User: A lone phenylalanine sits on the helical face of FliS, a flagellar protein from Clostridiaceae, where a nanobody is modelled to bind.

Target: MESGNNIKNAEYIDKIDIVQKYIEKAWKSFILCEFDSGMKYFGNIMAGLDEIITCIANINNKLKLNININYMLEILQKLEKSITIKDYVYSADLLKYEIDPILRKWKELLA

Starting nanobody: EVQLVESGGGLVQPGGSLTLSCAASGSISNILNMAWYRQAPGKKRELVAGIWGSGFTTYMDSVKGRFTISRDNAKNSVYLQMNSLRAEDTAVYYCAALHRPRDGEVVVYWGQGTLVTVSS

The two are predicted to dock like this:
């Protein structure tokens, strides 16, 4: 039982690690006003989050993981709005100081 | 409850094109994201492209510049235009929707899949 879940959880943790690396790169790019690079990394972040949220939503209720997906989605709505109006400073803040800590908590719950 | 129906798969030669369609029906309010996933034999299911409620689109690296996801809100449908197809694109393609029903729990709905074969 636990062995199969541990393999799946390690895979999800790896996906989160990749997104966190892109968050750091996007954050640096945005605060340095390197907006083309920042948007490239932002695209990678959103693709990774799409995959992570979809995978976790499939297993969260089944495995009783206590992962609060709705809270992440609230922050993502703010991020999408911020990017749409090209508020890159606020976007960087949301990525670094709101989304990244949520992902860190998710990794703890998956461990 | 959301139902997703894919169509448009088939056999195509390398370099060819296909358009996949996914129609959503049922309780479709509060769909947060729709996406295409694919699964090739012996491989894990992987995200290909997604489109968020704001219209923001995402793509895996290997399909960027070749695939385009789009949405028609009037038909509650998403499309995947696949150009410059390669043998490595051969897979069953699945439509997925992230849905938050009124009770607040996020649910993923999946279609049944449509086969894309890229072969000489």

How should I read the substitutions?

Advisor: Every structure and binding effect here is computed, not measured. Substitutions are always in the nanobody, and each candidate builds on, and is compared with, the best design so far. Numbering is sequential along each chain, not by an antibody scheme.

User: What does F56N/E105L do? Phe56 in CDR2 rests on target Phe42 and Met46, and Glu105 in CDR3 hydrogen-bonds to target Asn61.

Advisor: Computed binding goes down sharply, and no reliable pose emerges. Losing the ring over a hydrophobic patch may be responsible, but the two substitutions cannot be separated.

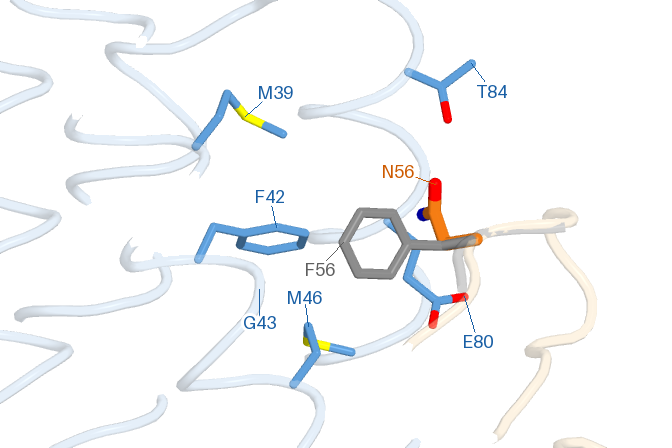
F56N near target Phe42, Met46 and Glu80, with the old side chain gray, the new one orange and target residues blue. Throughout, dashed lines are the polar contacts of just the one model drawn; a bond that most other predictions lack is treated as absent in the text.

User: And W52R? This CDR2 tryptophan lies against target Met46, Asp50 and Glu80.

Advisor: It is expected to enhance affinity, and it carries forward. Arg52 forms salt bridges with both acids, which probably suit a positive charge better than an aromatic ring. Binder Phe56 also reaches target Glu80, though some packing on target Leu73 and Glu11 is lost.

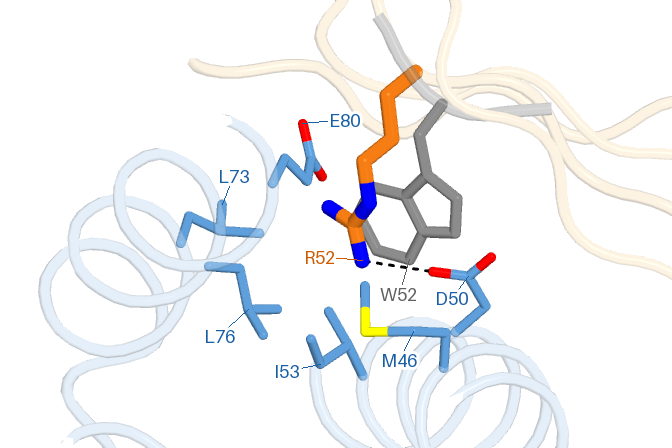
W52R among target Met46, Asp50 and Glu80.

User: What about G50D/V106Y? Binder Gly50 in CDR2 grazes target Asp50, and Val106 in CDR3 contacts target Ile69.

Advisor: The pair is expected to reduce affinity greatly, leaving no dependable pose. One acid may repel the other, or tyrosine may be too bulky.

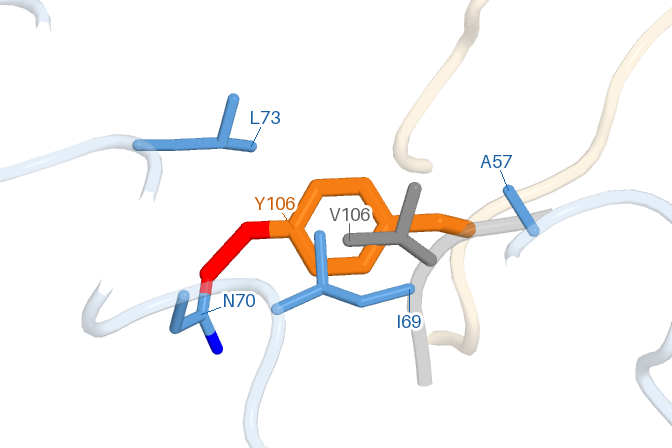
V106Y near target Ala57, Ile69 and Leu73.

User: Leu98 in CDR3 nestles against target Ile53 and Leu73. How does L98F fare?

Advisor: Computed binding goes far down. The nanobody cannot be placed with confidence, perhaps because the rigid ring lacks room between the helices.

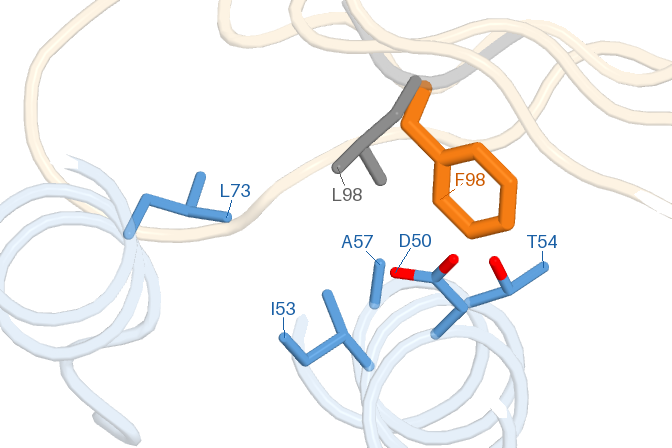
L98F laid onto the earlier design's pose, near target Ile53, Thr54 and Leu73.

User: And R52V, replacing the arginine that bridges target Asp50 and Glu80?

Advisor: A large reduction in affinity is expected, with no trustworthy pose. Short, neutral valine presumably leaves both acids without their charged partner.

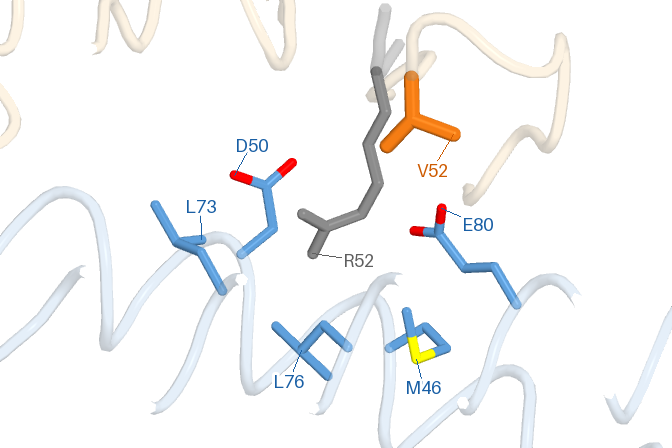
R52V near target Asp50, Leu76 and Glu80.

User: What does L98V do at the contact with target Ile53 and Leu73?

Advisor: Computed binding goes down. Valine loses both contacts and only brushes target Thr54. Taken with the phenylalanine result, this suggests that leucine's size and shape matter beyond its hydrophobicity.

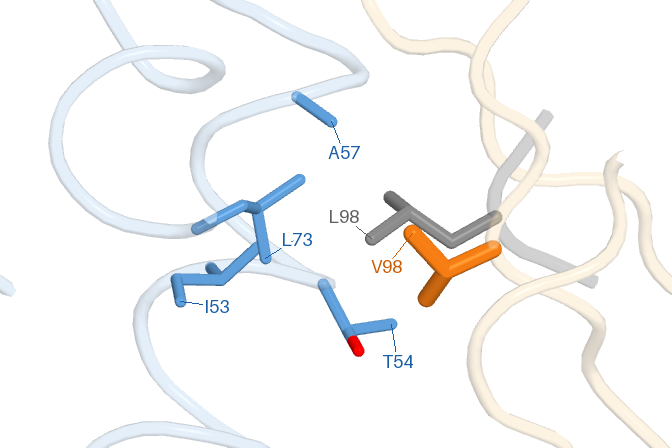
L98V beside target Ile53, Thr54 and Leu73.

User: Val108 in CDR3 touches target Thr54, Ala57 and Asn58. What happens with V108L?

Advisor: It is expected to reduce affinity substantially. Leucine keeps those contacts and adds a backbone hydrogen bond to target Asn61, while binder Leu98 leaves target Ile53. The loop may be displaced, but the contacts hardly explain so large a drop.

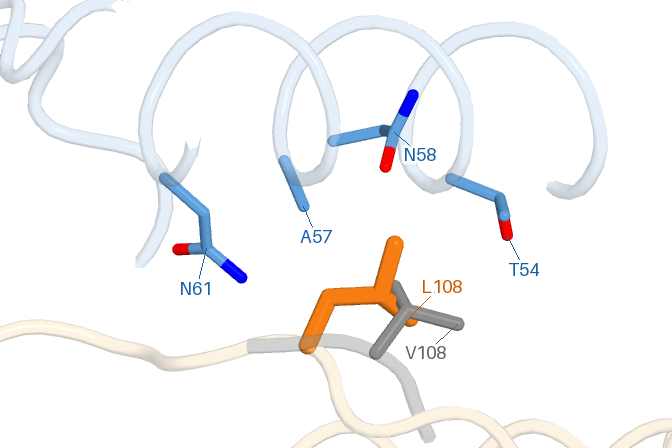
V108L with target Thr54, Ala57, Asn58 and Asn61.

User: What of H99Y/E105N in CDR3? His99 has no stable target contact, and Glu105 now hydrogen-bonds to target Asn60.

Advisor: Computed binding goes up, so both join W52R in the best design so far. Tyr99 makes no lasting contact, Asn105 skims target Asn60 and Asn61, and binder Val108 gains a backbone hydrogen bond to target Asn58. The loop may sit better, though neither substitution can be credited alone.

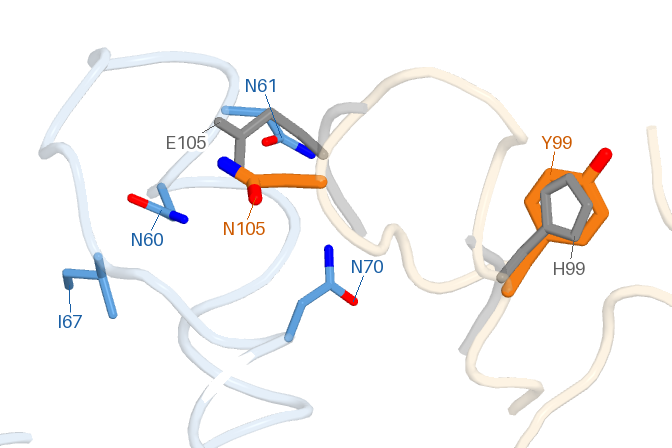
H99Y/E105N with target Asn60, Asn61, Ile67 and Asn70.

User: How about R52N, at the salt bridges to target Asp50 and Glu80?

Advisor: Computed binding goes down steeply, and the pose is unresolved. Polarity without arginine's reach and charge seems insufficient.

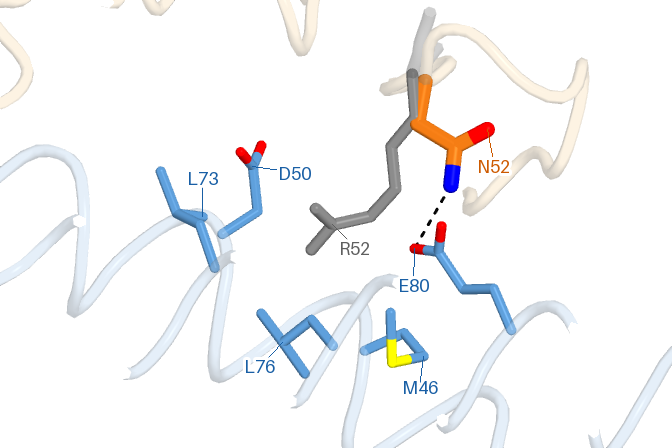
R52N near target Met46, Asp50 and Glu80.

User: Pro101 in CDR3 makes no consistent target contact. What does P101D do?

Advisor: This candidate is expected to enhance affinity and becomes the best design so far. Asp101 has no steady contact either, but binder Gly104 gains a backbone hydrogen bond to target Asn70. Removing proline's constraint may let the loop settle closer.

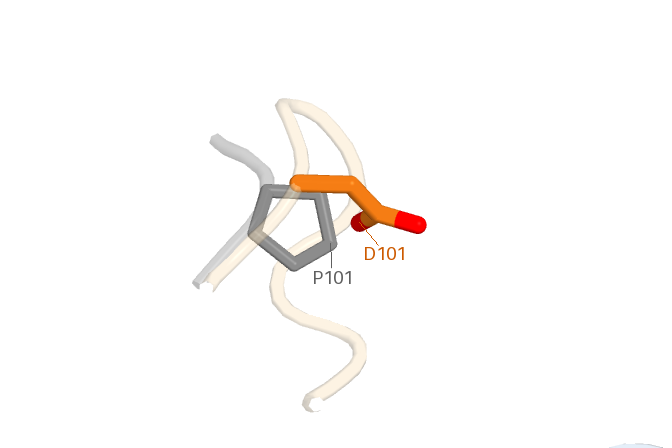
P101D, with no target residue close enough to draw.

User: And R52K/V108E? Arg52 bridges the two acids and touches target Leu76. Val108 contacts target Thr54 and makes a backbone hydrogen bond to Asn58.

Advisor: Reduced affinity is expected. Lys52 touches target Glu80 but forms neither salt bridge. Glu108 hydrogen-bonds to target Asn58, while binder Tyr37 and Leu98 lose packing. Lysine may be unable to span both acids as arginine's broad tip does, although either substitution could be responsible.

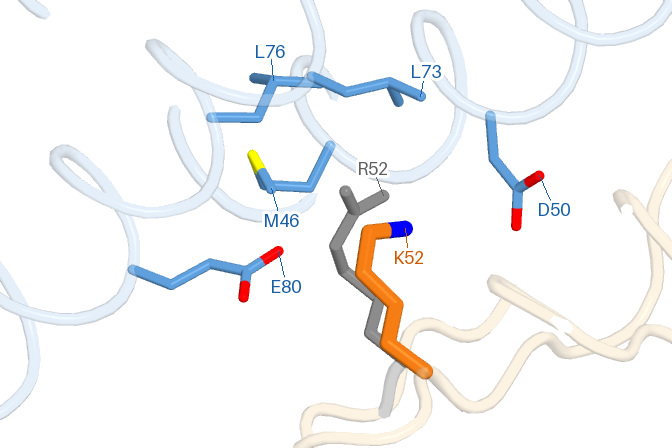
R52K among target Asp50, Leu76 and Glu80.

User: What about F56M/V108W? Phe56 covers target Phe42, Met46 and Glu80, and Val108 meets target Thr54 and Asn58.

Advisor: Together they send computed binding far down. Met56 trades target Met46 for Ile83. Trp108 hydrogen-bonds to target Thr54, but the binder's framework loses Tyr37's contacts with that threonine and Lys44's salt bridge to target Glu11. Tryptophan may crowd the framework, though its effect is not isolated.

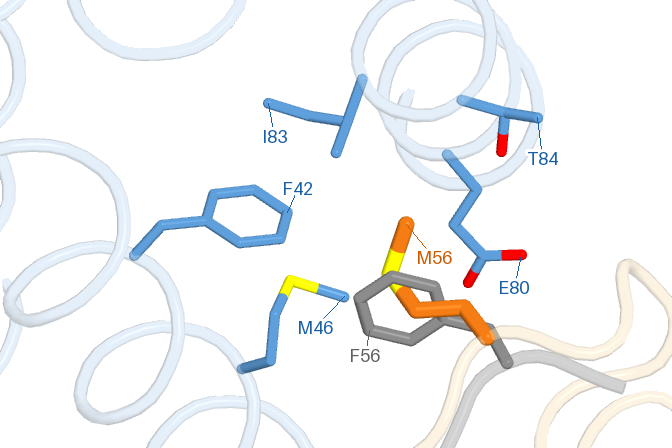
F56M near target Phe42, Met46, Glu80 and Ile83.

User: Ser54 in CDR2 hydrogen-bonds to target Glu80. How does S54H compare?

Advisor: Computed binding is about level, and serine stays. Histidine only grazes that glutamate, suggesting that the hydrogen bond is dispensable.

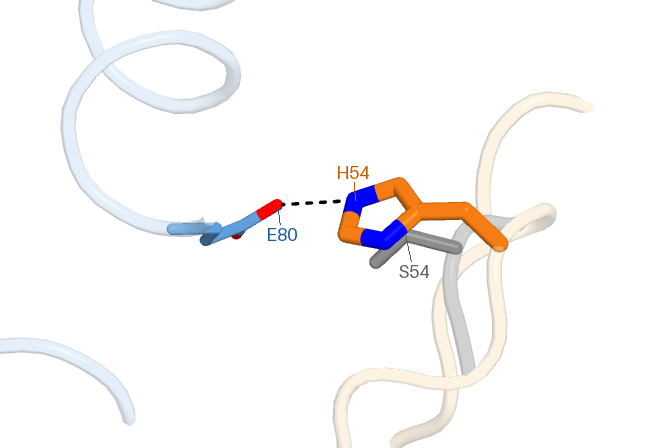
S54H beside target Glu80.

User: And N30G/M34T, at CDR1 positions without steady target contacts?

Advisor: Expected affinity is essentially unchanged, so neither is kept. The new residues do not engage the target either, which probably explains it.

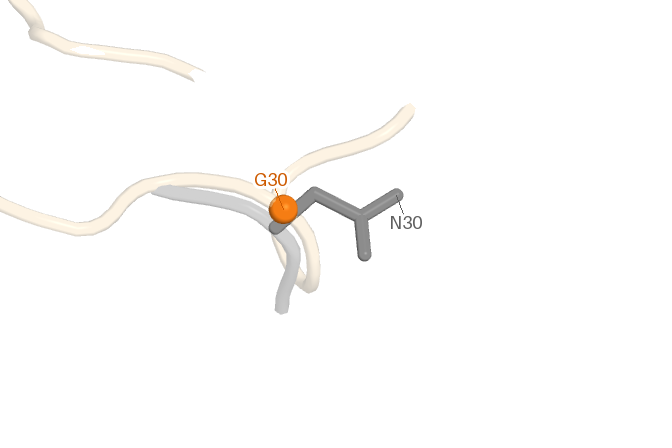
N30G, with no target residue near enough to show.

User: Arg100 in CDR3 hydrogen-bonds to target Asn70. What follows from R100L?

Advisor: Computed binding goes down. Leucine makes no stable contact, and binder Gly104 also loses its bond to Asn70. Arginine may help hold this stretch of loop against the target.

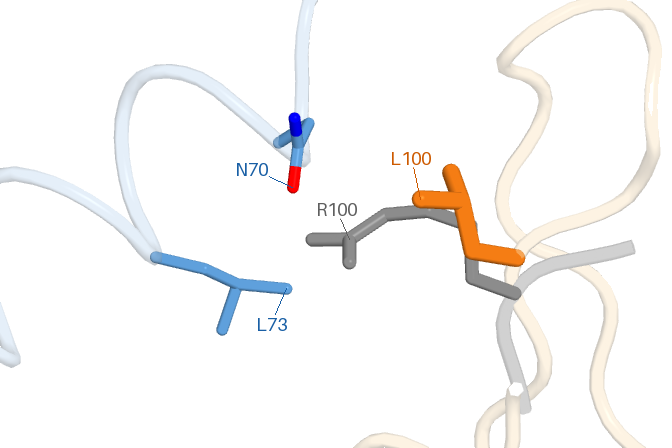
R100L near target Asn70 and Leu73.

User: And R100D, at that same hydrogen bond?

Advisor: It is expected to reduce affinity. Aspartate scarcely reaches target Asn70, and binder Val106 loses a backbone hydrogen bond to target Asn61. Both replacements suggest that this position needs a long hydrogen-bond donor.

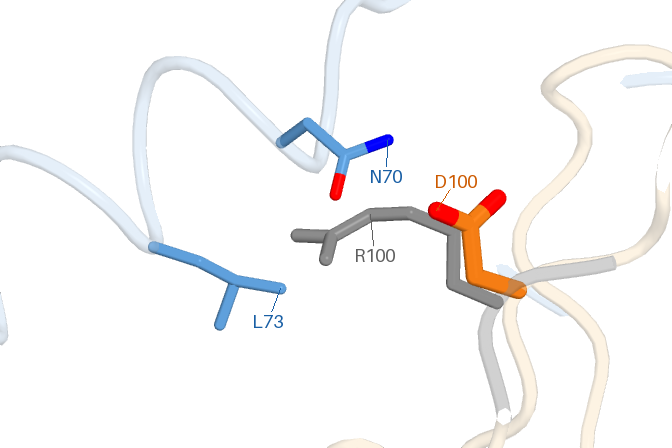
R100D near target Asn70 and Leu73.

User: Which design comes out best overall?

Advisor: The one carrying W52R/H99Y/P101D/E105N. Its computed binding is far above the start's, and its interface is confidently predicted.

Final nanobody: EVQLVESGGGLVQPGGSLTLSCAASGSISNILNMAWYRQAPGKKRELVAGIRGSGFTTYMDSVKGRFTISRDNAKNSVYLQMNSLRAEDTAVYYCAALYRDRDGNVVVYWGQGTLVTVSS

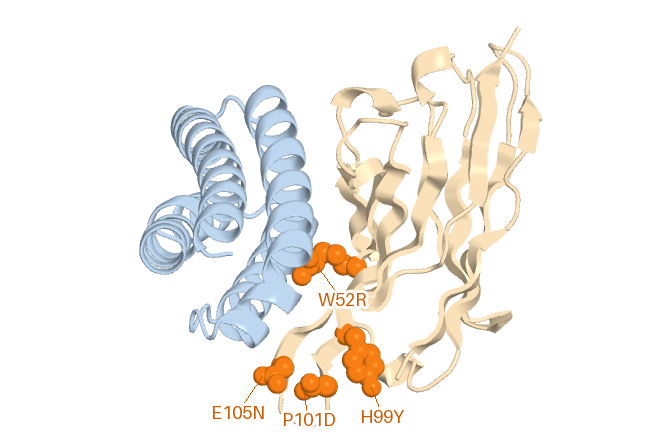
The final complex, with the target pale blue, the binder pale orange and the side chains of W52R/H99Y/P101D/E105N as orange spheres.

User: What does this target want from a binder?

Advisor: In CDR2, the predictions favor arginine at 52, spanning target Asp50 and Glu80. Phenylalanine at 56 probably suits target Phe42 and Met46, although it changes only in paired substitutions.

In CDR3, they favor leucine at 98 against target Ile53 and Leu73, compact valine at 108 on target Thr54, and arginine at 100 reaching target Asn70. Tyr99, Asp101 and Asn105 accompany a loop with backbone hydrogen bonds to target Asn58, Asn61 and Asn70. Framework residues, never varied here, complete the interface: Tyr37 and Trp110 on target Thr54, Leu47 on target Ala47 and Glu51, and Lys44 on target Glu11.

The predictions argue against short neutral residues at binder position 52, a larger or smaller side chain at 98, leucine or aspartate at 100, and extra bulk at 108.